# Fitting an antibody to a charged face of RelE

Charged side chains are comfortable in water, so a binder that covers them must offer something in return. That is the problem at this site on the bacterial addiction module toxin RelE, where lysines, arginines and acidic residues lie beside aliphatic side chains on strands and loops.

Target sequence: MYSVLYTREAKESIGRLSLKKKRQIKAAVERIACNPAIGKYLTGDLKGLLSYRSGDYRIIYRIYHKEITVIIVTVAHRKDVYK

Starting antibody Fv: VH: EVQLQQSGPELVKPGASVKMSCKASGYSFEFYSMHWVKQKPGQGLEWIGYIINENGDTKYNEKFKGKATLTSDKSSSTAYMELSSLASEDSAVYYCARPDRLFGKFYWGQGTLVTVSA VL: NIMMTQSPSSLAVSAGEKVTMSCKSSQSLLDDDDDDNYLAWYQQKPGQSPKLLIYWGDTRASGVPDRFTGSGSGTDFTLTISSVQAEDLAVYYCHQYRDTSTFGGGTKLEIK

Predicted complex (target, then binder):
């Protein structure tokens, strides 16, 4: 099971969510921590990052295999309806 | 908040090179790319390329290969663009831009004016 | 490379009028996996950096008035301003971000 760290911007994005959505994102992050390979590798200017879809949200993360650590870079709604 | 502070205007002679900077703050610089965009006075926006800050990988618009060189420094959260062999057509405002977490939502710097004058 | 074509290149209208402008891409901007169009609209006022209006083809950015509407899919996109205001004087650019980045040539809006 990988350790999980969050960027400041990821913490802020999660913090703005309703309690129900926070629990949804937490469950998704736990699945990533158990098996970081479940996300989709991104291409282009996002190369090196992965995306995991949880409902209308995308969790963007990076795996550091040597450190057995996942960094949650950002969590975003597909549509910008919560701003 | 996300801020991109670009270096000041440059007045340079034809044939010279210029290196401009884009200092980022308010986010985790190493996990994002930096894009660069050219705009000649009274003209449209032209994408130059990007750099992946974590590892230095670049992708260029073919028109700017050999003209532009992108680098970055994670320790100072600063991206750089060098323009070589400057000519009058290189006179423009150059923007750095960071993509948002929604892919294509750019946060723009204020621009760096480059003037190539004999 | 994905080419972006905007039309018209310029137009002038009176305040309160409705305007539409078109953006066409040489390849589909609709992504098969997430069913999103990778198309944005930017507003650039004289002397300013571009400001995001619309992304995902039809999603209004935070703080953008609801008179601005993005529509279309695939290769054909439209920006509509339902009742033009004096402060809408700008050049409008479409921007594809599906593969690298390409801007349209712009549509200059003038208010009579």
């Amino acid at each position: 099971m990988y350790s999980v760290l969050y960027t400041r911007e990821a913490k802020e994005s999660i913090g703005r969510l309703s309690l129900k959505k926070k629990r949804q994102i937490k469950a998704a992050v736990e699945r990533i921590a158990c098996n970081p390979a479940i996300g989709k590798y991104l291409t282009g200017d996002l190369k090196g990052l992965l995306s995991y879809r949880s409902g209308d949200y995308r969790i963007i993360y990076r795996i550091y295999h040597k450190e057995i650590t996942v960094i949650i870079v950002t969590v975003a709604h597909r549509k910008d309806v919560y701003k | 908040e996300v801020q991109l502070q670009q270096s000041g205007p440059e007045l340079v002679k034809p044939g010279a090179s210029v290196k401009m900077s884009c200092k980022a703050s308010g986010y985790s610089f190493e996990f994002y790319s930096m894009h660069w965009v050219k705009q000649k006075p009274g003209q449209g926006l032209e994408w130059i390329g990007y750099i992946i800050n974590e590892n230095g990988d670049t992708k260029y618009n073919e028109k700017f290969k050999g003209k532009a060189t992108l680098t970055s420094d994670k320790s100072s959260s600063t991206a750089y663009m060098e323009l070589s062999s400057l000519a009058s057509e290189d006179s423009a405002v150059y923007y750095c831009a960071r993509p948002d977490r929604l892919f294509g939502k750019f946060y723009w710097g204020q621009g760096t004016l480059v003037t190539v004058s004999a | 490379n994905i080419m972006m074509t905007q039309s018209p290149s310029s137009l002038a209208v009176s305040a309160g009028e409705k305007v539409t402008m078109s953006c066409k891409s040489s390849q589909s901007l609709l992504d098969d996996d997430d069913d999103d169009n990778y198309l944005a609209w930017y507003q650039q006022k004289p002397g300013q950096s571009p400001k995001l209006l619309i992304y995902w083809g039809d999603t209004r950015a935070s703080g953008v008035p609801d008179r601005f509407t993005g529509s279309g899919s695939g290769t054909d996109f439209t920006l509509t301003i339902s009742s033009v205001q004096a402060e809408d004087l700008a050049v409008y650019y479409c921007h594809q971000y599906r593969d690298t980045s390409t801007f349209g040539g712009g549509t200059k809006l003038e208010i009579k």

All structures and effects on binding here are computed, not measured. Numbering is sequential along each chain. Antibody residues carry VH or VL, and unprefixed residues belong to RelE. Each mutant is built on the running best, initially the starting Fv, and compared with it.

## VH Y27→R/S28→K/R101→W and VL D33→Y

Applied to this binder, these mutations are predicted to be highly detrimental to binding. Beforehand, VH S28 hydrogen-bonds to E9 and VL D33 forms a salt bridge with K40, while VH Y27 and VH R101 make little contact. Tyrosine cannot preserve that charge pair, but the mutant has no reliable pose, so the cause remains open.

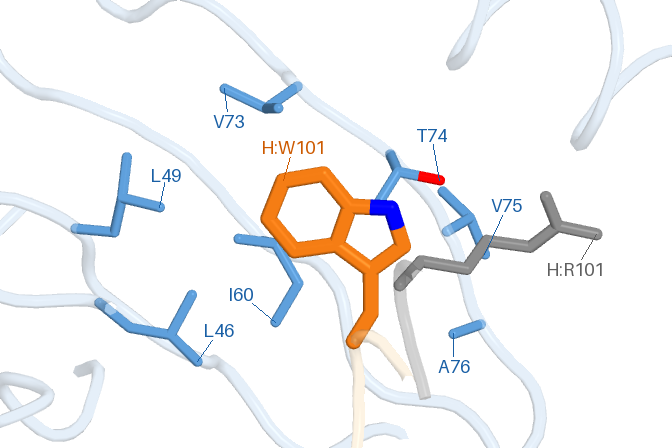
VH R101→W near RelE I60, V73 and T74, with the old side chain gray, the new one orange and target residues blue. Only one of the repeated predictions is pictured each time, with dashes for its possible hydrogen bonds; the text counts only contacts that most of the models share.

## VH F31→M/Y32→F

My guess from the modelling is that this pair leaves binding about unchanged, and it is not kept. In CDR-H1, VH M31 retains the phenylalanine's contacts with I71 and V73 but loses T7, R62 and Y64. VH F32 still rests on V73 but lacks the hydroxyl that bonded to E9. Covering the nonpolar strand residues may be what matters most here.

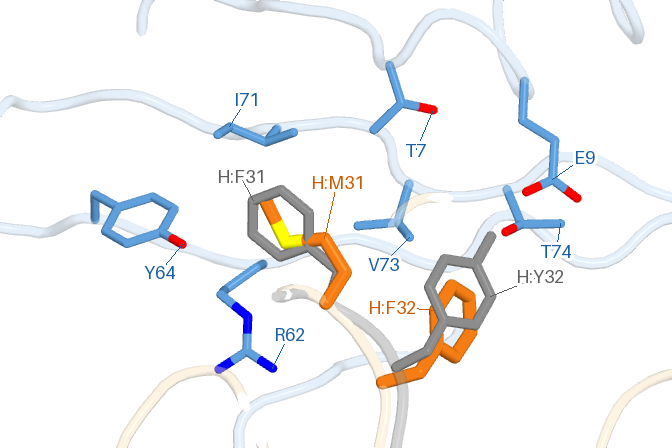
VH F31→M/Y32→F beside RelE E9, R62, I71 and V73.

## VH D57→S/R101→S

The predicted binding outlook for these serines is negative. In CDR-H2, VH D57 only grazes K47, and serine loses even that. In CDR-H3, VH S101 brushes I60 and T74, where arginine had no lasting partner. Removing an acid near K47 may hurt, as may the loss of a salt bridge between VH K105 and D80.

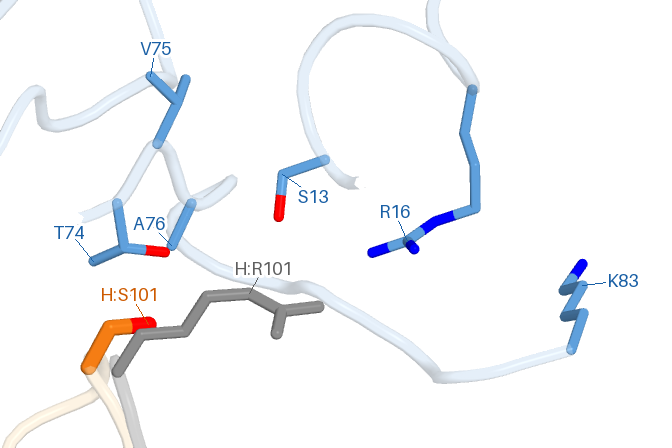
VH R101→S near RelE T74, V75 and A76.

## VH F31→Y/Y32→M and VL D34→L/W56→Y

On evaluation, this set hurts computed binding severely. VH Y31 loses R62 and Y64, VH M32 hardly reaches V73, and the CDR-H1 hydrogen bonds to E9 disappear. VL L34 gives up the salt bridge with R58. VL Y56 gains a hydrogen bond to that arginine, apparently too little to offset losses on both chains.

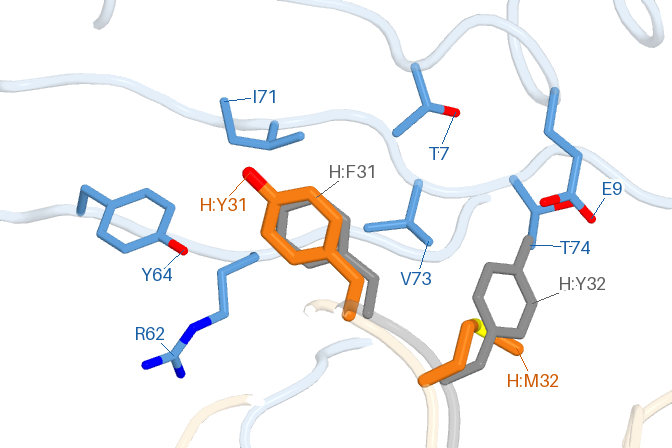
VH F31→Y/Y32→M beside RelE T7, E9, I71 and V73.

## VH E54→L/D57→E

Now, when it comes to this CDR-H2 pair, predicted binding stays about where it was. VH L54 still lies against R62 but forfeits the glutamate's salt bridge there and its hydrogen bond to Y64. VH E57, one methylene longer than aspartate, forms a salt bridge with K47. Gain and loss may cancel, and the starting Fv remains the running best.

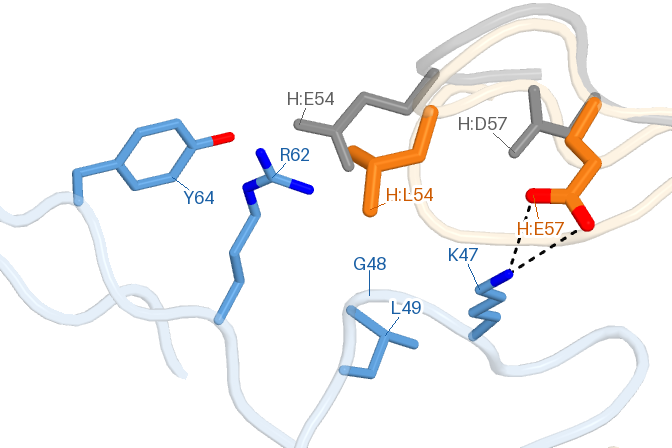
VH E54→L/D57→E with RelE K47, R62 and Y64.

## VH D57→E/L102→I

These mutations are predicted to benefit binding. VH E57 again pairs with K47. Where VH L102 merely skimmed R78, the β-branched isoleucine settles against L42, L46, R58 and I60. Burying this largely nonpolar patch plausibly helps, although neither mutation is tested alone. Both are carried forward.

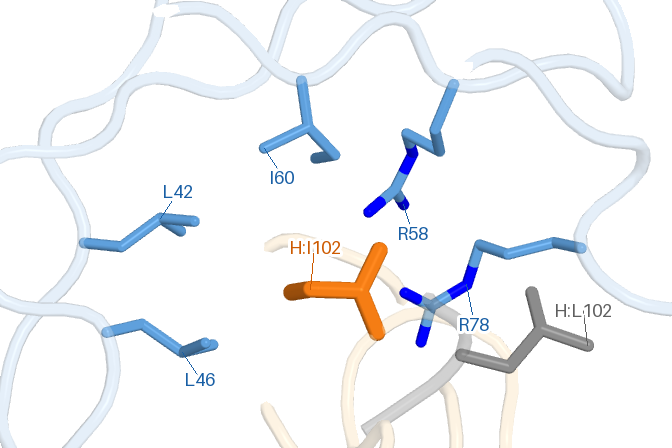
VH L102→I among RelE L42, L46, R58 and I60, with the old binder laid onto the new pose.

## VH S28→T/E54→L/R101→K/F103→H

I expect this combination to strengthen binding, and it becomes the running best. VH T28 preserves the contacts with T7 and E9. VH L54 keeps only its packing against R62, and VH K101 stays on L46 while dropping the bonds that arginine had acquired with T43 and D45. VH H103 trades the phenylalanine's broad packing for a hydrogen bond to the H77 backbone and contact with D80. A polar ring may suit this spot, but with so much lost, the contacts do not fully explain the gain.

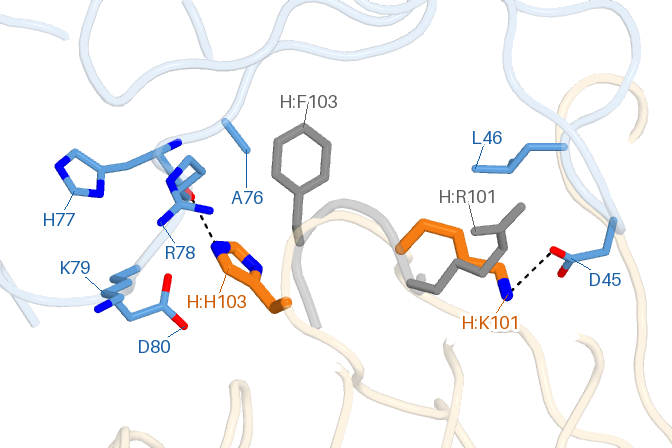
VH R101→K/F103→H near RelE D45, L46, H77 and D80.

## VH F31→A/I52→Y/L54→D and VL D34→Y

Here the computed binding outlook is strongly negative, and the complex cannot be placed with confidence. In the running best, VH F31 covers T7, R62, I71 and V73, VH I52 meets D45, VH L54 meets R62, and VL D34 pairs with R53 and R58. Removing both a large hydrophobe and an acid held by arginines is a plausible cause.

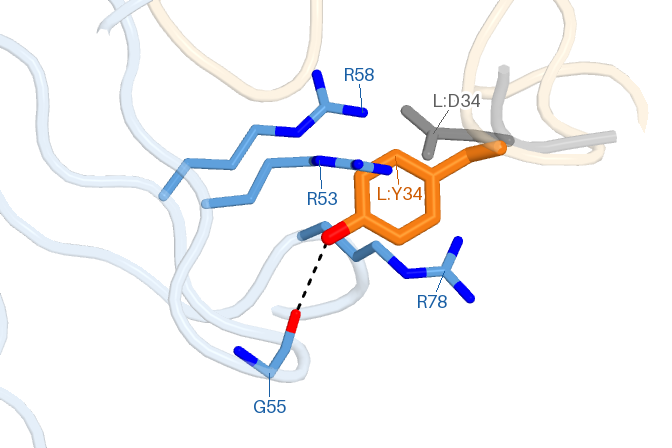
VL D34→Y near RelE R53, R58 and R78.

## VH N53→S/L54→F/E57→D/H103→F

When evaluated, this mutant shows weaker predicted binding. VH position 53 remains out of contact, and VH F54 lies on R62 as leucine did. The shorter VH D57 loses K47, while VH F103 replaces the hydrogen bond to H77 with packing along A76, H77 and R78. Either lost polar interaction could contribute.

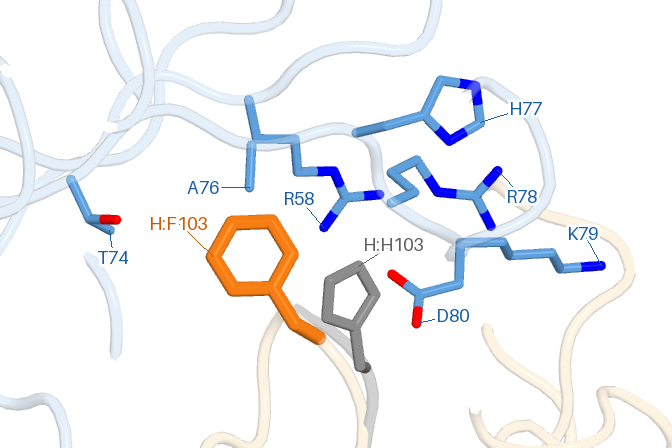
VH H103→F beside RelE A76, H77 and R78.

## VH Y50→E/P99→G and VL D36→L/T59→Y

With this set, modelled binding gets much worse, and no dependable pose emerges. Previously, VH Y50 rests on D45 with VH P99 nearby, VL D36 pairs with R78 and K79, and VL T59 touches K79. A glutamate beside D45 may be repelled, and glycine may loosen CDR-H3, but these effects cannot be separated from the VL changes.

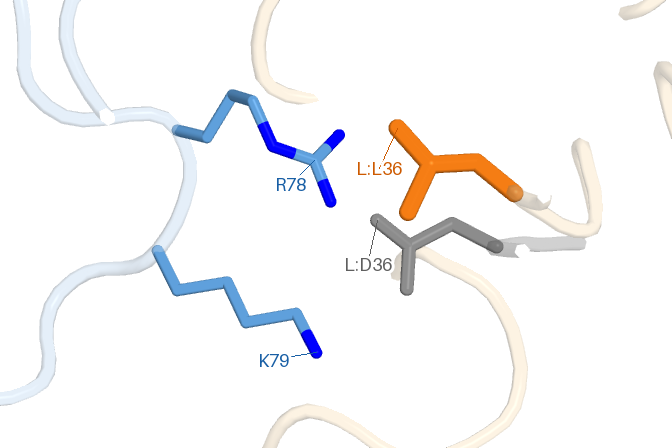
VL D36→L beside RelE R78 and K79, with the mutant laid onto the earlier design's pose.

## VH F31→L/S33→V

Applied to the running best, this pair is predicted to be very damaging to binding. The pose is too uncertain to read new contacts. Valine lacks the hydroxyl through which VH S33 bonds to D45, and leucine may fit the I71 and V73 patch poorly. Methionine was tolerated earlier at VH position 31, so losing the ring is not a sufficient explanation.

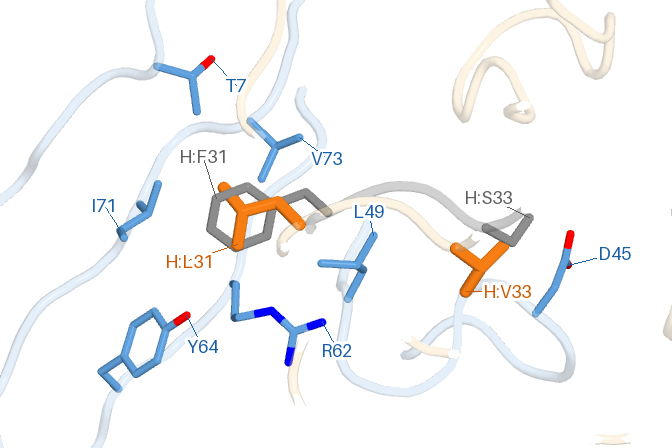
VH F31→L/S33→V with RelE D45, I71 and V73.

## VH T28→N/E57→I

My expectation is that these mutations weaken binding greatly. VH N28 still touches T7 but loses the threonine's hydrogen bonds to E9, and uncharged VH I57 leaves K47 without its salt bridge. VH F31 also slips off R62 and VH Y32 off V73, suggesting a wider disturbance of CDR-H1.

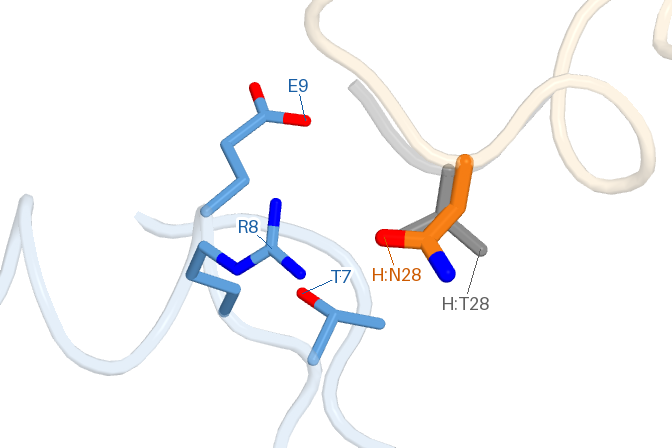
VH T28→N beside RelE T7, R8 and E9.

## VH I52→S/L54→E

The modelled outlook for binding is sharply negative. VH E54 regains its salt bridge with R62, but the small VH S52 loses the isoleucine's contact with D45, and VH T28 disengages from T7 and E9. Adding a charge pair does not guarantee a better interface overall.

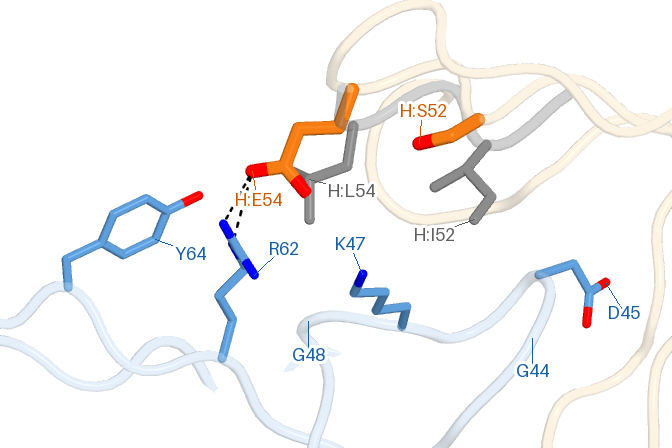
VH I52→S/L54→E near RelE D45, K47 and R62.

## VH I52→N/P99→F/F106→H and VL D36→N

Evaluated together, these mutations help predicted binding, and all are carried forward. VH N52 exchanges packing on D45 for a hydrogen bond to the K47 backbone. VH positions 99 and 106 make little or no contact before or after, and VL N36 surrenders the salt bridges to R78 and K79.

The pose also shifts. VH T28 lets go of E9, while VH S33 bonds to the D45 backbone and VH I102 gains contact with L46 and a backbone hydrogen bond to R58. The benefit may come from this reseating as a whole.

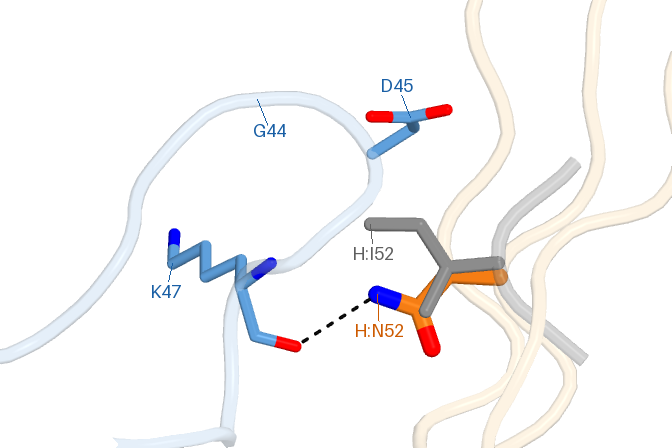
VH I52→N beside RelE G44, D45 and K47.

## VH T28→S/N52→I and VL D35→G/Y38→L

As for this mutant, computed binding stays roughly level, so the running best stands. VH I52 gives up the bond to K47 and returns to D45, while the other mutated positions hardly touch RelE in either form. Asparagine therefore seems dispensable, though a new salt bridge from VL D34 to R78 may compensate.

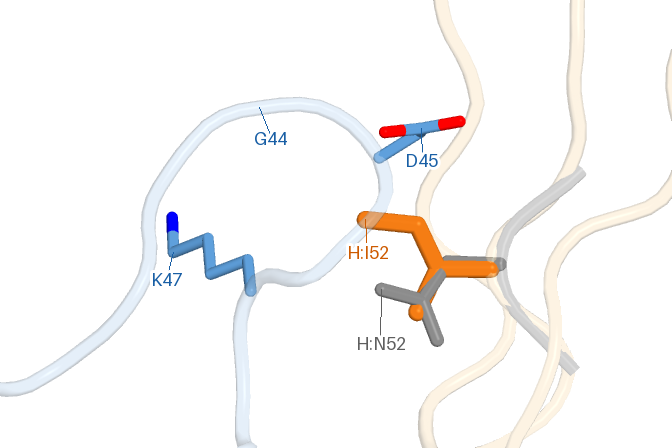
VH N52→I beside RelE G44, D45 and K47.

## VH S33→G/L54→Y/E57→D/I102→L

These mutations are predicted to be detrimental to binding. VH G33 loses the hydrogen bond to D45, VH Y54 keeps R62 but leaves G48 and L49, and VH D57 again falls short of K47. VH L102 retains L46 and I60 but loses T74 and the bond to R58. Every mutated position sheds something, so none can take the blame alone.

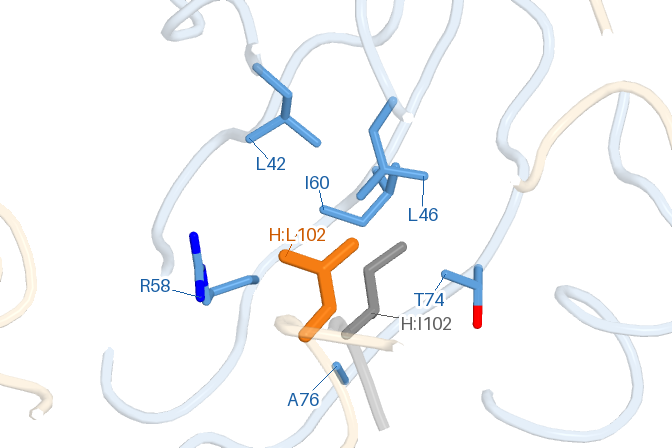
VH I102→L among RelE L46, R58, I60 and T74.

## What RelE wants from a binder

The overall best carries VH S28→T/I52→N/E54→L/D57→E/P99→F/R101→K/L102→I/F103→H/F106→H and VL D36→N. It is predicted to bind far better than the starting Fv, with a confidently modelled interface.

Its sequence: VH: EVQLQQSGPELVKPGASVKMSCKASGYTFEFYSMHWVKQKPGQGLEWIGYINNLNGETKYNEKFKGKATLTSDKSSSTAYMELSSLASEDSAVYYCARFDKIHGKHYWGQGTLVTVSA VL: NIMMTQSPSSLAVSAGEKVTMSCKSSQSLLDDDDDNNYLAWYQQKPGQSPKLLIYWGDTRASGVPDRFTGSGSGTDFTLTISSVQAEDLAVYYCHQYRDTSTFGGGTKLEIK

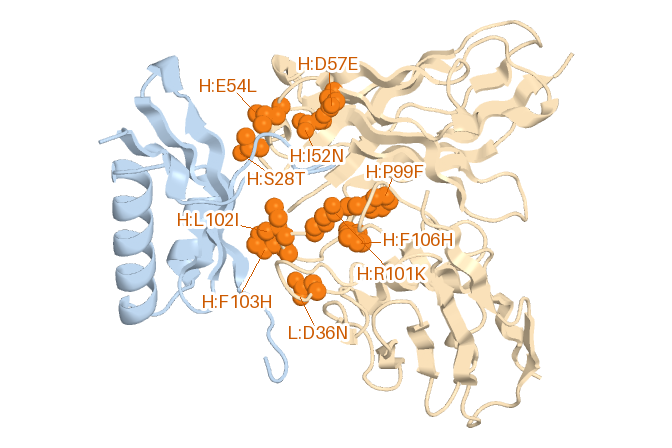
The whole final complex, with RelE pale blue, the antibody pale orange and side chains that differ from the start as orange spheres.

The predictions favor hydrophobic side chains over RelE's aliphatic patches: phenylalanine, or perhaps methionine, at VH 31 against I71 and V73, an aromatic ring at VH 32, and isoleucine at VH 102 against L46 and I60. Leucine serves at VH 54 without needing a salt bridge to R62.

Around these, they favor polar partners with the reach to make contact. Glutamate at VH 57 pairs with K47 where aspartate falls short. D45 is met by VH S33, VH H35, VH Y50 and VH K101, while VH H103 ends up hydrogen-bonded to E9 and T74. The acids VL D33 and VL D34 answer K40 and R58, and VL W56 lies against K79. VH 52 accepts asparagine or isoleucine.

The predictions discourage shortening or neutralizing VH E57, removing the hydroxyl of VH S33, putting very small residues at VH 31 or VH 52, placing an acid beside D45, and stripping the charge from VL D33 or VL D34. Each of these warnings is inferred from mutations made in combination.